The target is a GDSL-type esterase/lipase family protein from Escherichia coli.

Target sequence: MEGGVNDLLTQSSVDDIKRNYIDLLFGIKDKNIVLVKTLPVEEKASKNYNGANQKIDKINEAISQYCNSLPNCSIVDVPNEFKNKDVSNLYMDDGVHLKKDGYIYWTNKIKQHLN

Starting antibody Fv, with each chain numbered sequentially: VH: QVQLVQSGAEVKKPGSSVKVSCKASGGSFLSYIISWVRQAPGQGLEWMGWITPLLGATNYAQKFQGRVIITADESSNTAYMELNSLKSEDTAVYYCAKLHYFVDWDDDPPLTAALGIWGQGTMVTVSS VL: DIVLTQTPLSLPVSLGDQASISCRSSQSVPENSLFTYLHWYLQKPGQSPKLLIYKISKRESGVPDRFSGSGSGTDFTLKISRVEAEDLGVYFCSQLDPLLSVTFGAGTKLELK

The predicted pose of the binder on its target:
């Protein structure tokens, strides 16, 4: 059980993160479809997150391909906005949930793209 | 864990309107997609529409277009469904439900979604 | 628009029976679909619907392995290998379109003989 539990926790931690915290938003504005990519995790917050952002990149690639298959669809790439900012203070200690300031930053970036 | 709690049962007269609330807790409300689904007594499930609270964007089933208004209030983490010009056939239990994402890294694509979290339902009775 | 046709609409059983419920979709699942897969819900008497099977064959957390889903193209099946009293209720198949509009089948009532 100990070895099996550790293995399950590694796979389960990544699945649990995205099962519970995927922020894929779907909107319609002036007949245009808007999809918002899901955020990365702070991998250093847990050894169980090693490689999680590479997997999250695969989700976001699938979202982009899906949007490309739709008429009049655009992507809001908030993860790219995070690359241009020191994000260490935006995540809670679990590396998944945003602190209040991180949440405000995330929502404001989405709303700015809609202007 | 995400929970959806709906307002209590209502009795309405034909021609009036009803507004049902759906309060979310345990997650990031603005990131949700909330659907409304109704069920007449002894009948099946009928999707009415969805809202993305952050964007205020809505998508309504054609049957309800022009009669339903779905809204969200960020400050109270609450979605609302208003149905106007009520008729007796609008007697039903009204559910809110949150779209839930599922990840399986062995799949390609590794992502799908379904209505995974449901409110307890609100009975709306329309009678003369 | 997607149309889901469920059969049968009523399925009387004895406890311990096998049960099989069919759902036919007017549209096959597109290649590279994210969201247009078939799902199954169970609504027990007096309760909200509960997701049972997602993406054709995947059991939601807490769903016993006596439930299995299968199918491809337009034809899908939910099987229960040994019906228990807690399995009684109405089963709905469901499918999303690309804009996340939801279609439900008419439902199959699993009930005691």
């Amino acid at each position: 059980m100990e070895g099996g539990v550790n293995d399950l926790l590694t796979q389960s931690s990544v699945d649990d993160i995205k099962r519970n915290y995927i922020d894929l938003l779907f909107g319609i504005k002036d007949k245009n479809i808007v999809l918002v990519k899901t955020l990365p995790v702070e991998e250093k917050a847990s050894k169980n997150y090693n490689g999680a952002n590479q997997k999250i990149d695969k989700i976001n690639e699938a979202i982009s391909q899906y949007c490309n298959s739709l008429p009049n669809c655009s992507i809001v790439d908030v993860p790219n906005e995070f690359k241009n900012k020191d994000v260490s203070n935006l995540y809670m200690d679990d590396g998944v949930h945003l602190k209040k300031d991180g949440y405000i930053y995330w929502t404001n970036k989405i709303k700015q793209h809609l202007n | 864990q995400v929970q959806l709690v709906q307002s209590g049962a209502e009795v309405k007269k034909p021609g009036s309107s009803v507004k049902v609330s759906c309060k979310a807790s345990g997650g990031s409300f603005l990131s949700y997609i909330i659907s409304w689904v109704r069920q007449a007594p002894g009948q099946g499930l009928e999707w009415m529409g969805w809202i993305t609270p952050l964007l205020g964007a809505t998508n309504y089933a054609q049957k309800f277009q022009g009669r339903v208004i779905i809204t969200a209030d960020e400050s109270s983490n609450t979605a609302y469904m208003e149905l106007n010009s009520l008729k007796s056939e609008d007697t039903a239990v009204y559910y809110c439900a949150k779209l839930h994402y599922f990840v399986d890294w062995d799949d390609d694509p590794p992502l799908t979604a379904a209505l995974g979290i449901w409110g307890q339902g609100t009975m709306v009775t329309v009678s003369s | 628009d997607i149309v889901l046709t469920q059969t049968p609409l009523s399925l009387p059983v004895s406890l311990g029976d096998q049960a099989s419920i069919s759902c036919r979709s007017s549209q096959s699942v597109p290649e590279n679909s994210l969201f247009t897969y078939l799902h199954w819900y169970l609504q027990k008497p007096g309760q909200s619907p509960k997701l049972l099977i997602y993406k054709i064959s995947k059991r939601e957390s807490g769903v016993p392995d006596r439930f299995s889903g299968s199918g491809s193209g337009t034809d899908f099946t939910l099987k229960i290998s040994r019906v228990e009293a807690e399995d009684l209720g109405v089963y709905f198949c469901s499918q999303l379109d690309p804009l996340l509009s939801v279609t439900f089948g008419a439902g199959t009532k699993l009930e005691l003989k």

The structures and binding outcomes described here are all computed predictions rather than measurements.

## Trial 1: Three neighbors in CDR-H3

Heavy H100I, Y101A and F102Y together are predicted to be beneficial. Heavy His100 and Phe102 both lie against target Arg19, whereas their replacements, Ile100 and Tyr102, pack against the ring of target Tyr21. Heavy Ala101 gives up the tyrosine's contacts with target Leu24 but forms a backbone-to-backbone hydrogen bond with target Ile22. The loop may fit better this way, though no single swap can be credited. This design becomes the parent, the running best on which further swaps are made.

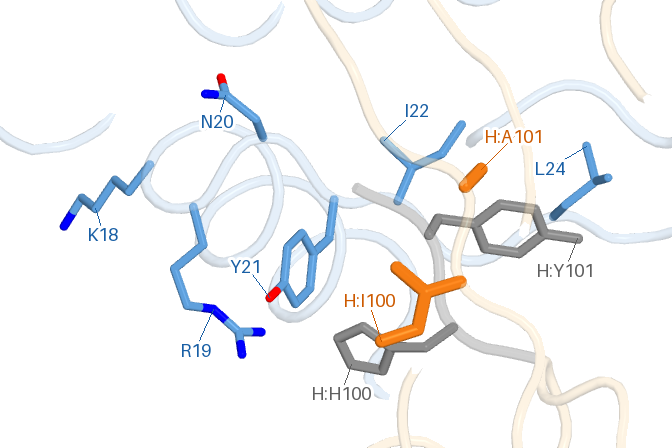
Heavy Y101A and H100I near target Arg19, Tyr21, Ile22 and Leu24, with old side chains gray, new ones orange and target residues blue. Throughout, dashed lines are the polar contacts of just the one model drawn; the text follows the consensus of the predictions, so the two can differ.

## Trial 2: Heavy 52 and light 37

With heavy T52S and light Y37S, the design is expected to be a stronger binder. In CDR-H2, Ser52 keeps the threonine's hydrogen bond to the backbone of target Phe26, while nearby heavy Leu55 gains contact with target Leu25 and Gly27. Dropping a methyl group may let the loop settle closer. Light position 37 makes no lasting target contact with either side chain, so its part is unclear. Both swaps are carried forward.

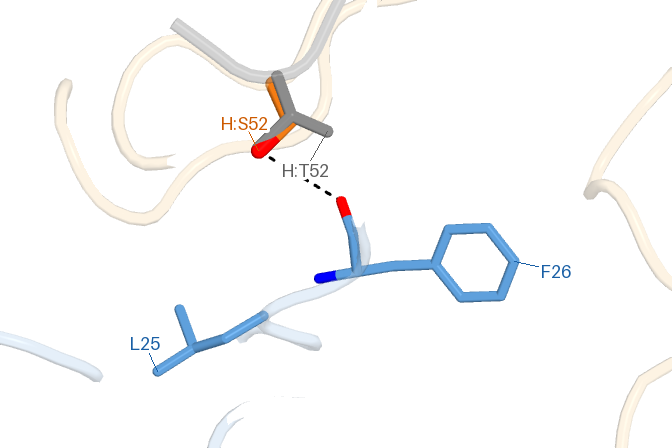
Heavy T52S beside target Leu25 and Phe26.

## Trial 3: Valine in three loops

Combining heavy L55V, heavy A101V and light L34V gives a poorer predicted binder. Heavy Leu55 spreads across target Leu25, Phe26, Gly27 and Val36; the shorter valine keeps only Leu25 and picks up Leu114. The other two valines preserve their predecessors' contacts. Reduced hydrophobic coverage by CDR-H2 is a plausible cause, and the parent stays.

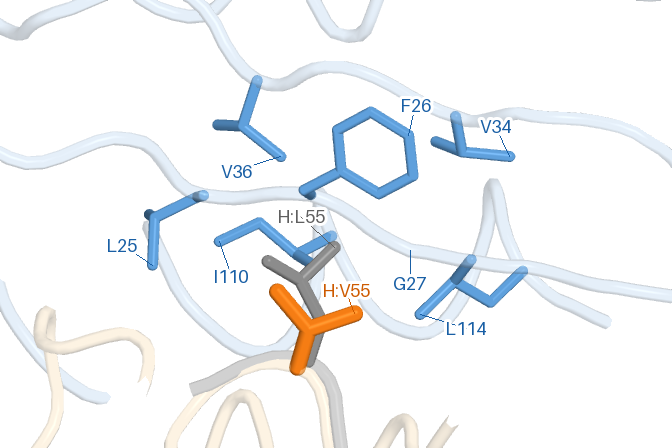
Heavy L55V among target Leu25, Phe26, Gly27, Val36 and Leu114.

## Trial 4: An isomer in CDR-L3

Light L99I alone is predicted to be deleterious. Like the leucine, the isoleucine packs against target Ile28 and Ile33, and it also reaches Phe26, so lost contacts cannot explain the result. Branching closer to the backbone may suit this site less well. Leucine is retained.

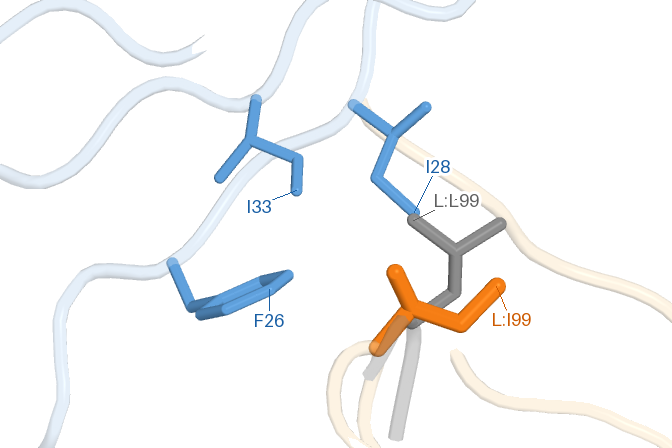
Light L99I with target Phe26, Ile28 and Ile33.

## Trial 5: CDR-H2 and CDR-H3

Heavy L54I, L55S and A101F are predicted to be severely damaging as a set. The complex can no longer be modelled with confidence, so the new contacts are unknown. In the parent, heavy Leu54 covers target Leu25, Trp106 and Ile110, with heavy Leu55 alongside. A polar serine could leave this greasy patch poorly covered, and phenylalanine could crowd the backbone pairing at heavy 101. None is kept.

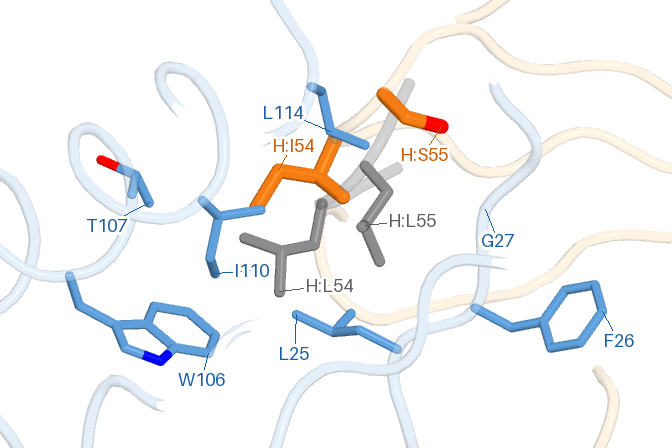
Heavy L55S and L54I near target Leu25, Phe26, Trp106 and Ile110.

## Trial 6: The base of CDR-H3

The single swap heavy L99M is predicted to be advantageous. The leucine only grazes target Asp23 and Leu24, and the methionine has no persistent target contact. The contacts offer no explanation, although a flexible, unbranched side chain might support the loop better. Heavy Met99 joins the parent.

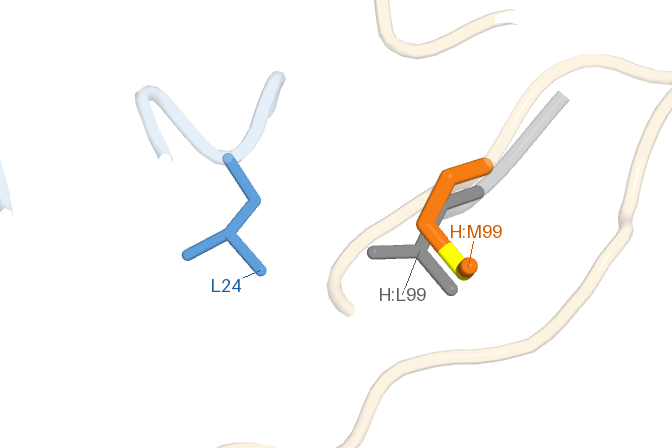
Heavy L99M near target Leu24.

## Trial 7: Heavy 53 and light 99

Pairing heavy P53Q with light L99I is expected to give a much weaker binder. Neither residue at heavy 53 steadily touches the target, and light Ile99 still meets target Ile28 and Ile33. L99I already carried a predicted cost in trial 4. The larger drop here suggests that the rigid proline helps shape CDR-H2, so placing its neighbors. The parent is unchanged.

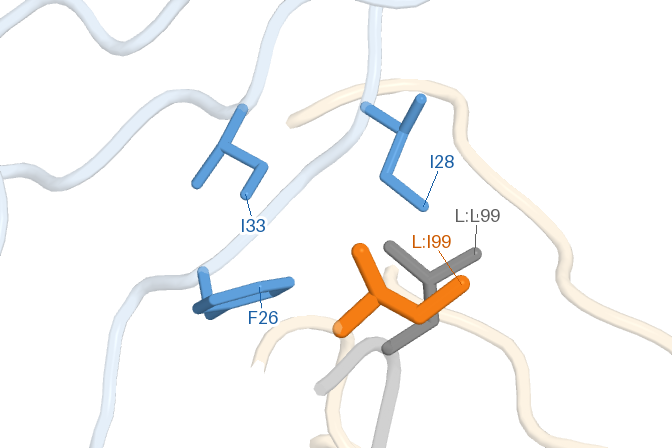
Light L99I alongside target Phe26, Ile28 and Ile33.

## Trial 8: Two rings and a charge

Heavy I33F, heavy W105F and light P98K yield a poorer predicted binder. Heavy Phe33 adds target Phe26 to the existing Leu24 contact, and heavy Phe105 adds target Lys55 to Lys58 and Ile59. Light 98 stays marginal, while heavy Tyr32 loses touch with target Asp23. The contacts single out no cause, and the swaps are dropped.

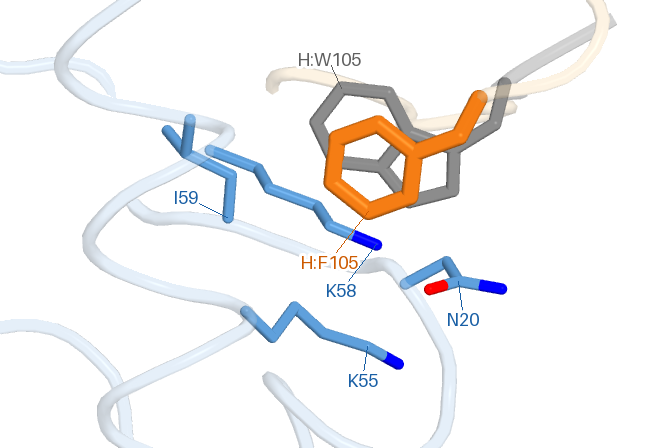
Heavy W105F near target Lys55, Lys58 and Ile59.

## Trial 9: Ring size at heavy 50

Heavy W50F is predicted to be strongly deleterious. The tryptophan spans target Phe26 and Ile28, but phenylalanine touches only Gly27. The antibody shifts on the target, and heavy Ser52 loses its hydrogen bond to the backbone of target Phe26. As this is the only swap, the broad indole ring appears to anchor CDR-H2. Tryptophan stays.

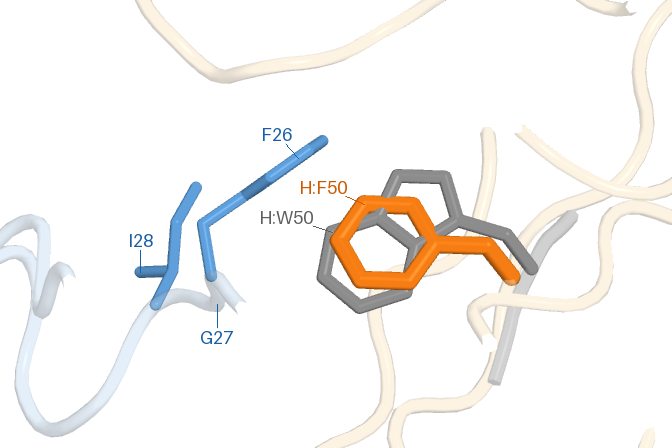
Heavy W50F against target Phe26, Gly27 and Ile28.

## Trial 10: Three aliphatic swaps

A far weaker binder is expected from heavy S52V, light N32L and light L99I. Valine has no hydroxyl, so heavy 52 loses its hydrogen bond to target Phe26, and heavy Ser31 also loses its bond to target Asp23. Light 32 remains off the interface, and light Ile99 keeps the leucine's partners. The missing hydroxyl probably adds to the cost of L99I, and the parent stands.

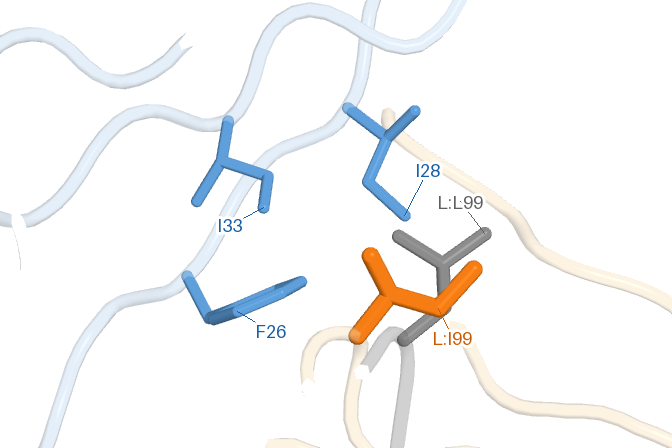
Light L99I next to target Phe26, Ile28 and Ile33.

## Trial 11: CDR-H1 and CDR-L1

Heavy G27Y with light F35N is predicted to be highly damaging. No reliable arrangement of the complex emerges. In the parent, light Phe35 bridges target Leu24, Phe26 and Tyr66, a hydrophobic cluster that a small polar asparagine would cover poorly. Heavy Gly27 only brushes target Leu9, but a tyrosine there might distort the loop. Both swaps are discarded.

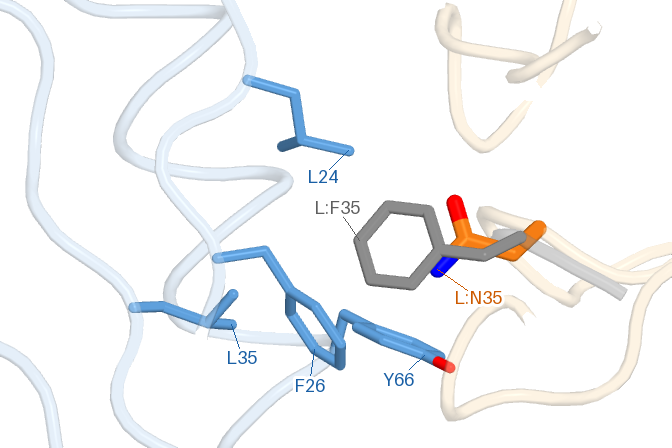
Light F35N with target Leu24, Phe26 and Tyr66.

## Trial 12: Heavy 28 and light 100

The design carrying heavy S28W and light L100I is a poorer predicted binder. Heavy Ser28 hydrogen-bonds to the backbone of target Leu9 and Thr10. Tryptophan abandons those bonds to pack against target Tyr103 and Trp106, and heavy Leu30 loses its own contact with Tyr103. Light Ile100 still meets target Phe26. The new aromatic packing may not repay the lost bonds, and neither swap is kept.

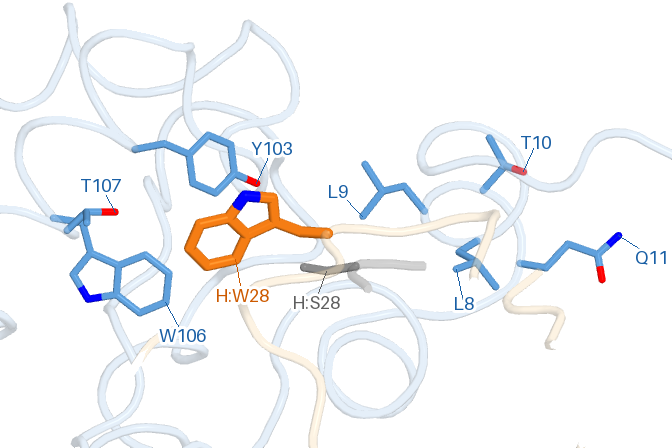
Heavy S28W among target Leu9, Thr10, Tyr103 and Trp106.

## Trial 13: CDR-H3 and two light loops

Together, heavy L111P, light L34E and light L99T are predicted to be very deleterious. The binding position shifts, and heavy 111 loses its faint contact with target Ile22 and Ile63. Light Glu34 brings a charge to the leucine's site on target Tyr66, while light Thr99 keeps target Ile28 but lets go of Ile33. Polar groups on hydrophobic surfaces and a stiffened CDR-H3 could each contribute. The parent remains.

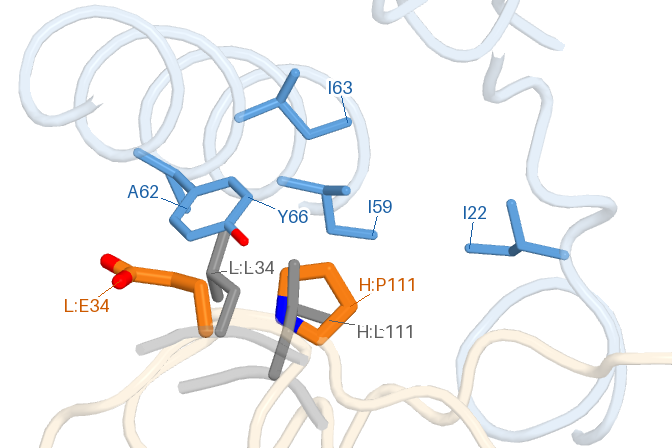
Light L34E and heavy L111P near target Ile22, Ala62, Ile63 and Tyr66.

## Trial 14: Length at heavy 103

Heavy L103 in place of valine, the swap V103L, is expected to give a weaker binder. The backbone hydrogen bond to target Asn20 survives, but the longer side chain trades target Ile22 for Ile17 and Ile59. Valine favors an extended backbone and may better suit this strand-like pairing, so reaching more residues need not help. Valine is retained.

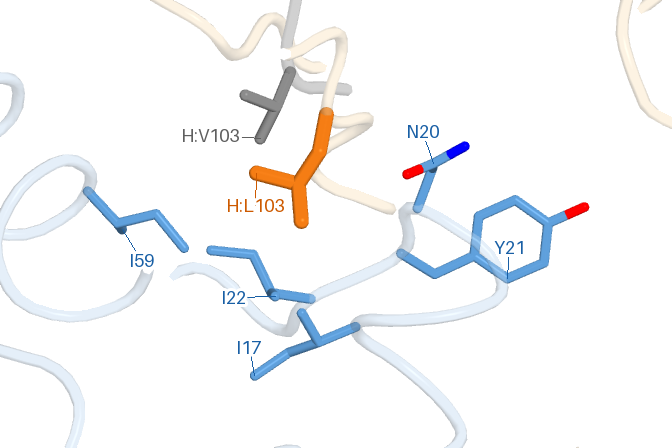
Heavy V103L with target Ile17, Asn20, Ile22 and Ile59.

## Trial 15: Heavy 100 and 102

Heavy I100Y plus Y102Q makes a much poorer predicted binder. In the parent, both positions pack against target Tyr21. The new Tyr100 has no stable target contact, and Gln102 touches Tyr21 without an aromatic face to offer. Weakening both contacts with that ring is a likely explanation, and the pair is set aside.

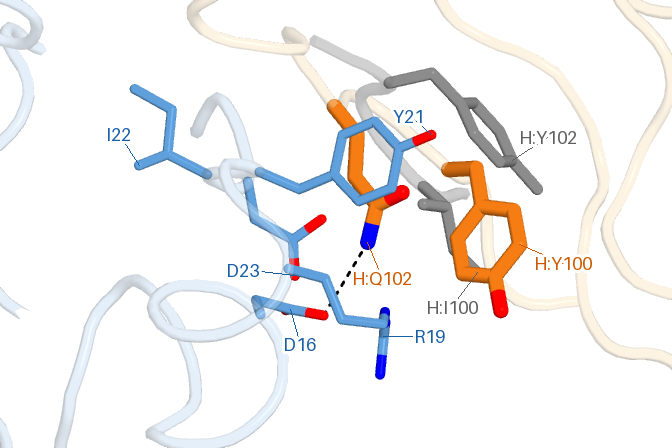
Heavy Y102Q and I100Y near target Arg19, Tyr21 and Ile22, with the old binder laid onto the new pose.

## Trial 16: Heavy 102 alone

On its own, heavy Y102L is predicted to be damaging. Leucine still contacts target Tyr21, but neighboring heavy Val103 loses target Ile22. Hydrophobicity alone seems insufficient here; a flat ring may fit better, consistent with the glutamine result. The parent keeps its tyrosine.

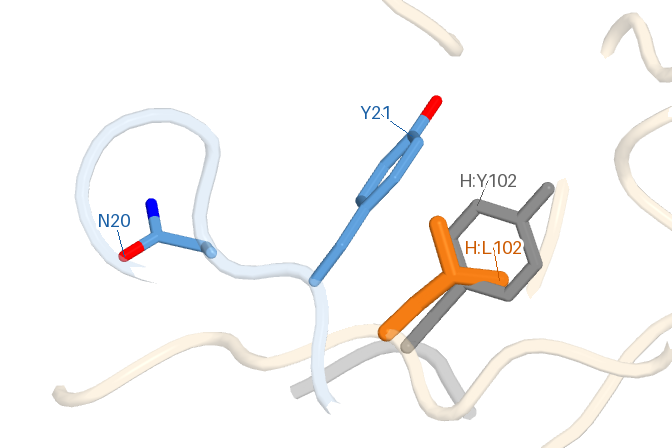
Heavy Y102L beside target Asn20 and Tyr21.

## Trial 17: Two serines in CDR-H1

With heavy S28M and S31L, the antibody is expected to be a far weaker binder. Heavy Met28 exchanges hydrogen bonds to the backbone of target Leu9 and Thr10 for packing on Tyr103. Heavy Leu31 leaves target Gln11 and its hydrogen bond to Asp23, meeting Leu25 and Trp106 instead. As in trial 12, hydrophobic contact appears a poor substitute for these polar links. Both serines stay.

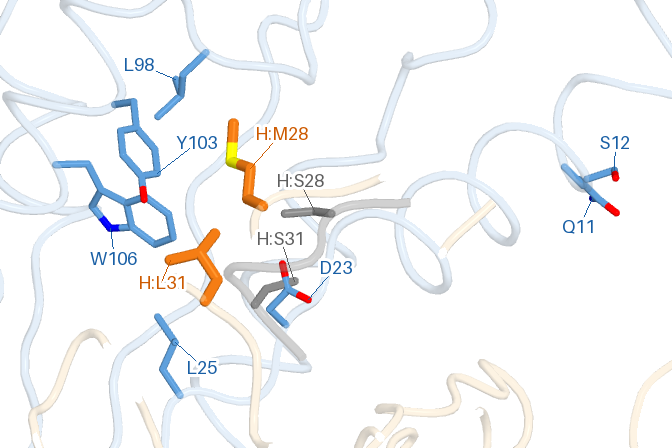
Heavy S31L and S28M near target Gln11, Asp23, Leu25, Tyr103 and Trp106.

## The final design

The best design is the parent from trial 6, carrying heavy T52S, L99M, H100I, Y101A and F102Y, and light Y37S. It is a far better predicted binder than the starting antibody, with a confidently modelled interface.

Final sequence: VH: QVQLVQSGAEVKKPGSSVKVSCKASGGSFLSYIISWVRQAPGQGLEWMGWISPLLGATNYAQKFQGRVIITADESSNTAYMELNSLKSEDTAVYYCAKMIAYVDWDDDPPLTAALGIWGQGTMVTVSS VL: DIVLTQTPLSLPVSLGDQASISCRSSQSVPENSLFTSLHWYLQKPGQSPKLLIYKISKRESGVPDRFSGSGSGTDFTLKISRVEAEDLGVYFCSQLDPLLSVTFGAGTKLELK

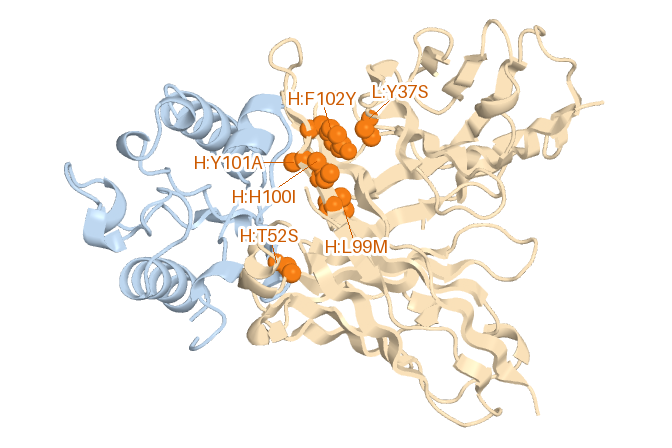
The final complex, with the target pale blue, the binder pale orange and side chains that differ from the start as orange spheres.

## What this target wants

The predictions favor a binder that follows the target from Asn20 to Ile28, combining backbone hydrogen bonds with closely fitted hydrophobic side chains. In CDR-H3, compact heavy Ala101 and Val103 pair with that backbone, while heavy Ile100 and an aromatic Tyr102 pack against target Tyr21. In CDR-H2, the preferred arrangement is a broad tryptophan at heavy 50 over target Phe26 and Ile28, a small hydroxyl at 52, and leucines at 54 and 55 across the neighboring hydrophobic patch.

CDR-H1 is favored to stay small and polar at heavy 28 and 31, bonding to the target backbone at Leu9 and Thr10 and to Asp23, which also forms a salt bridge with heavy Lys98. Light Leu34, Phe35, Leu99 and Leu100 supply nonpolar cover for target Tyr66, Leu24, Phe26, Ile28 and Ile33. Away from direct contact, methionine is preferred to leucine at heavy 99.

Single swaps argue against shrinking heavy Trp50, lengthening heavy Val103, or putting leucine at heavy 102 or isoleucine at light 99. Combined swaps suggest, less firmly, avoiding hydrophobic replacements for the hydrogen-bonding serines, polar residues on the hydrophobic patches, and the loss of heavy Pro53.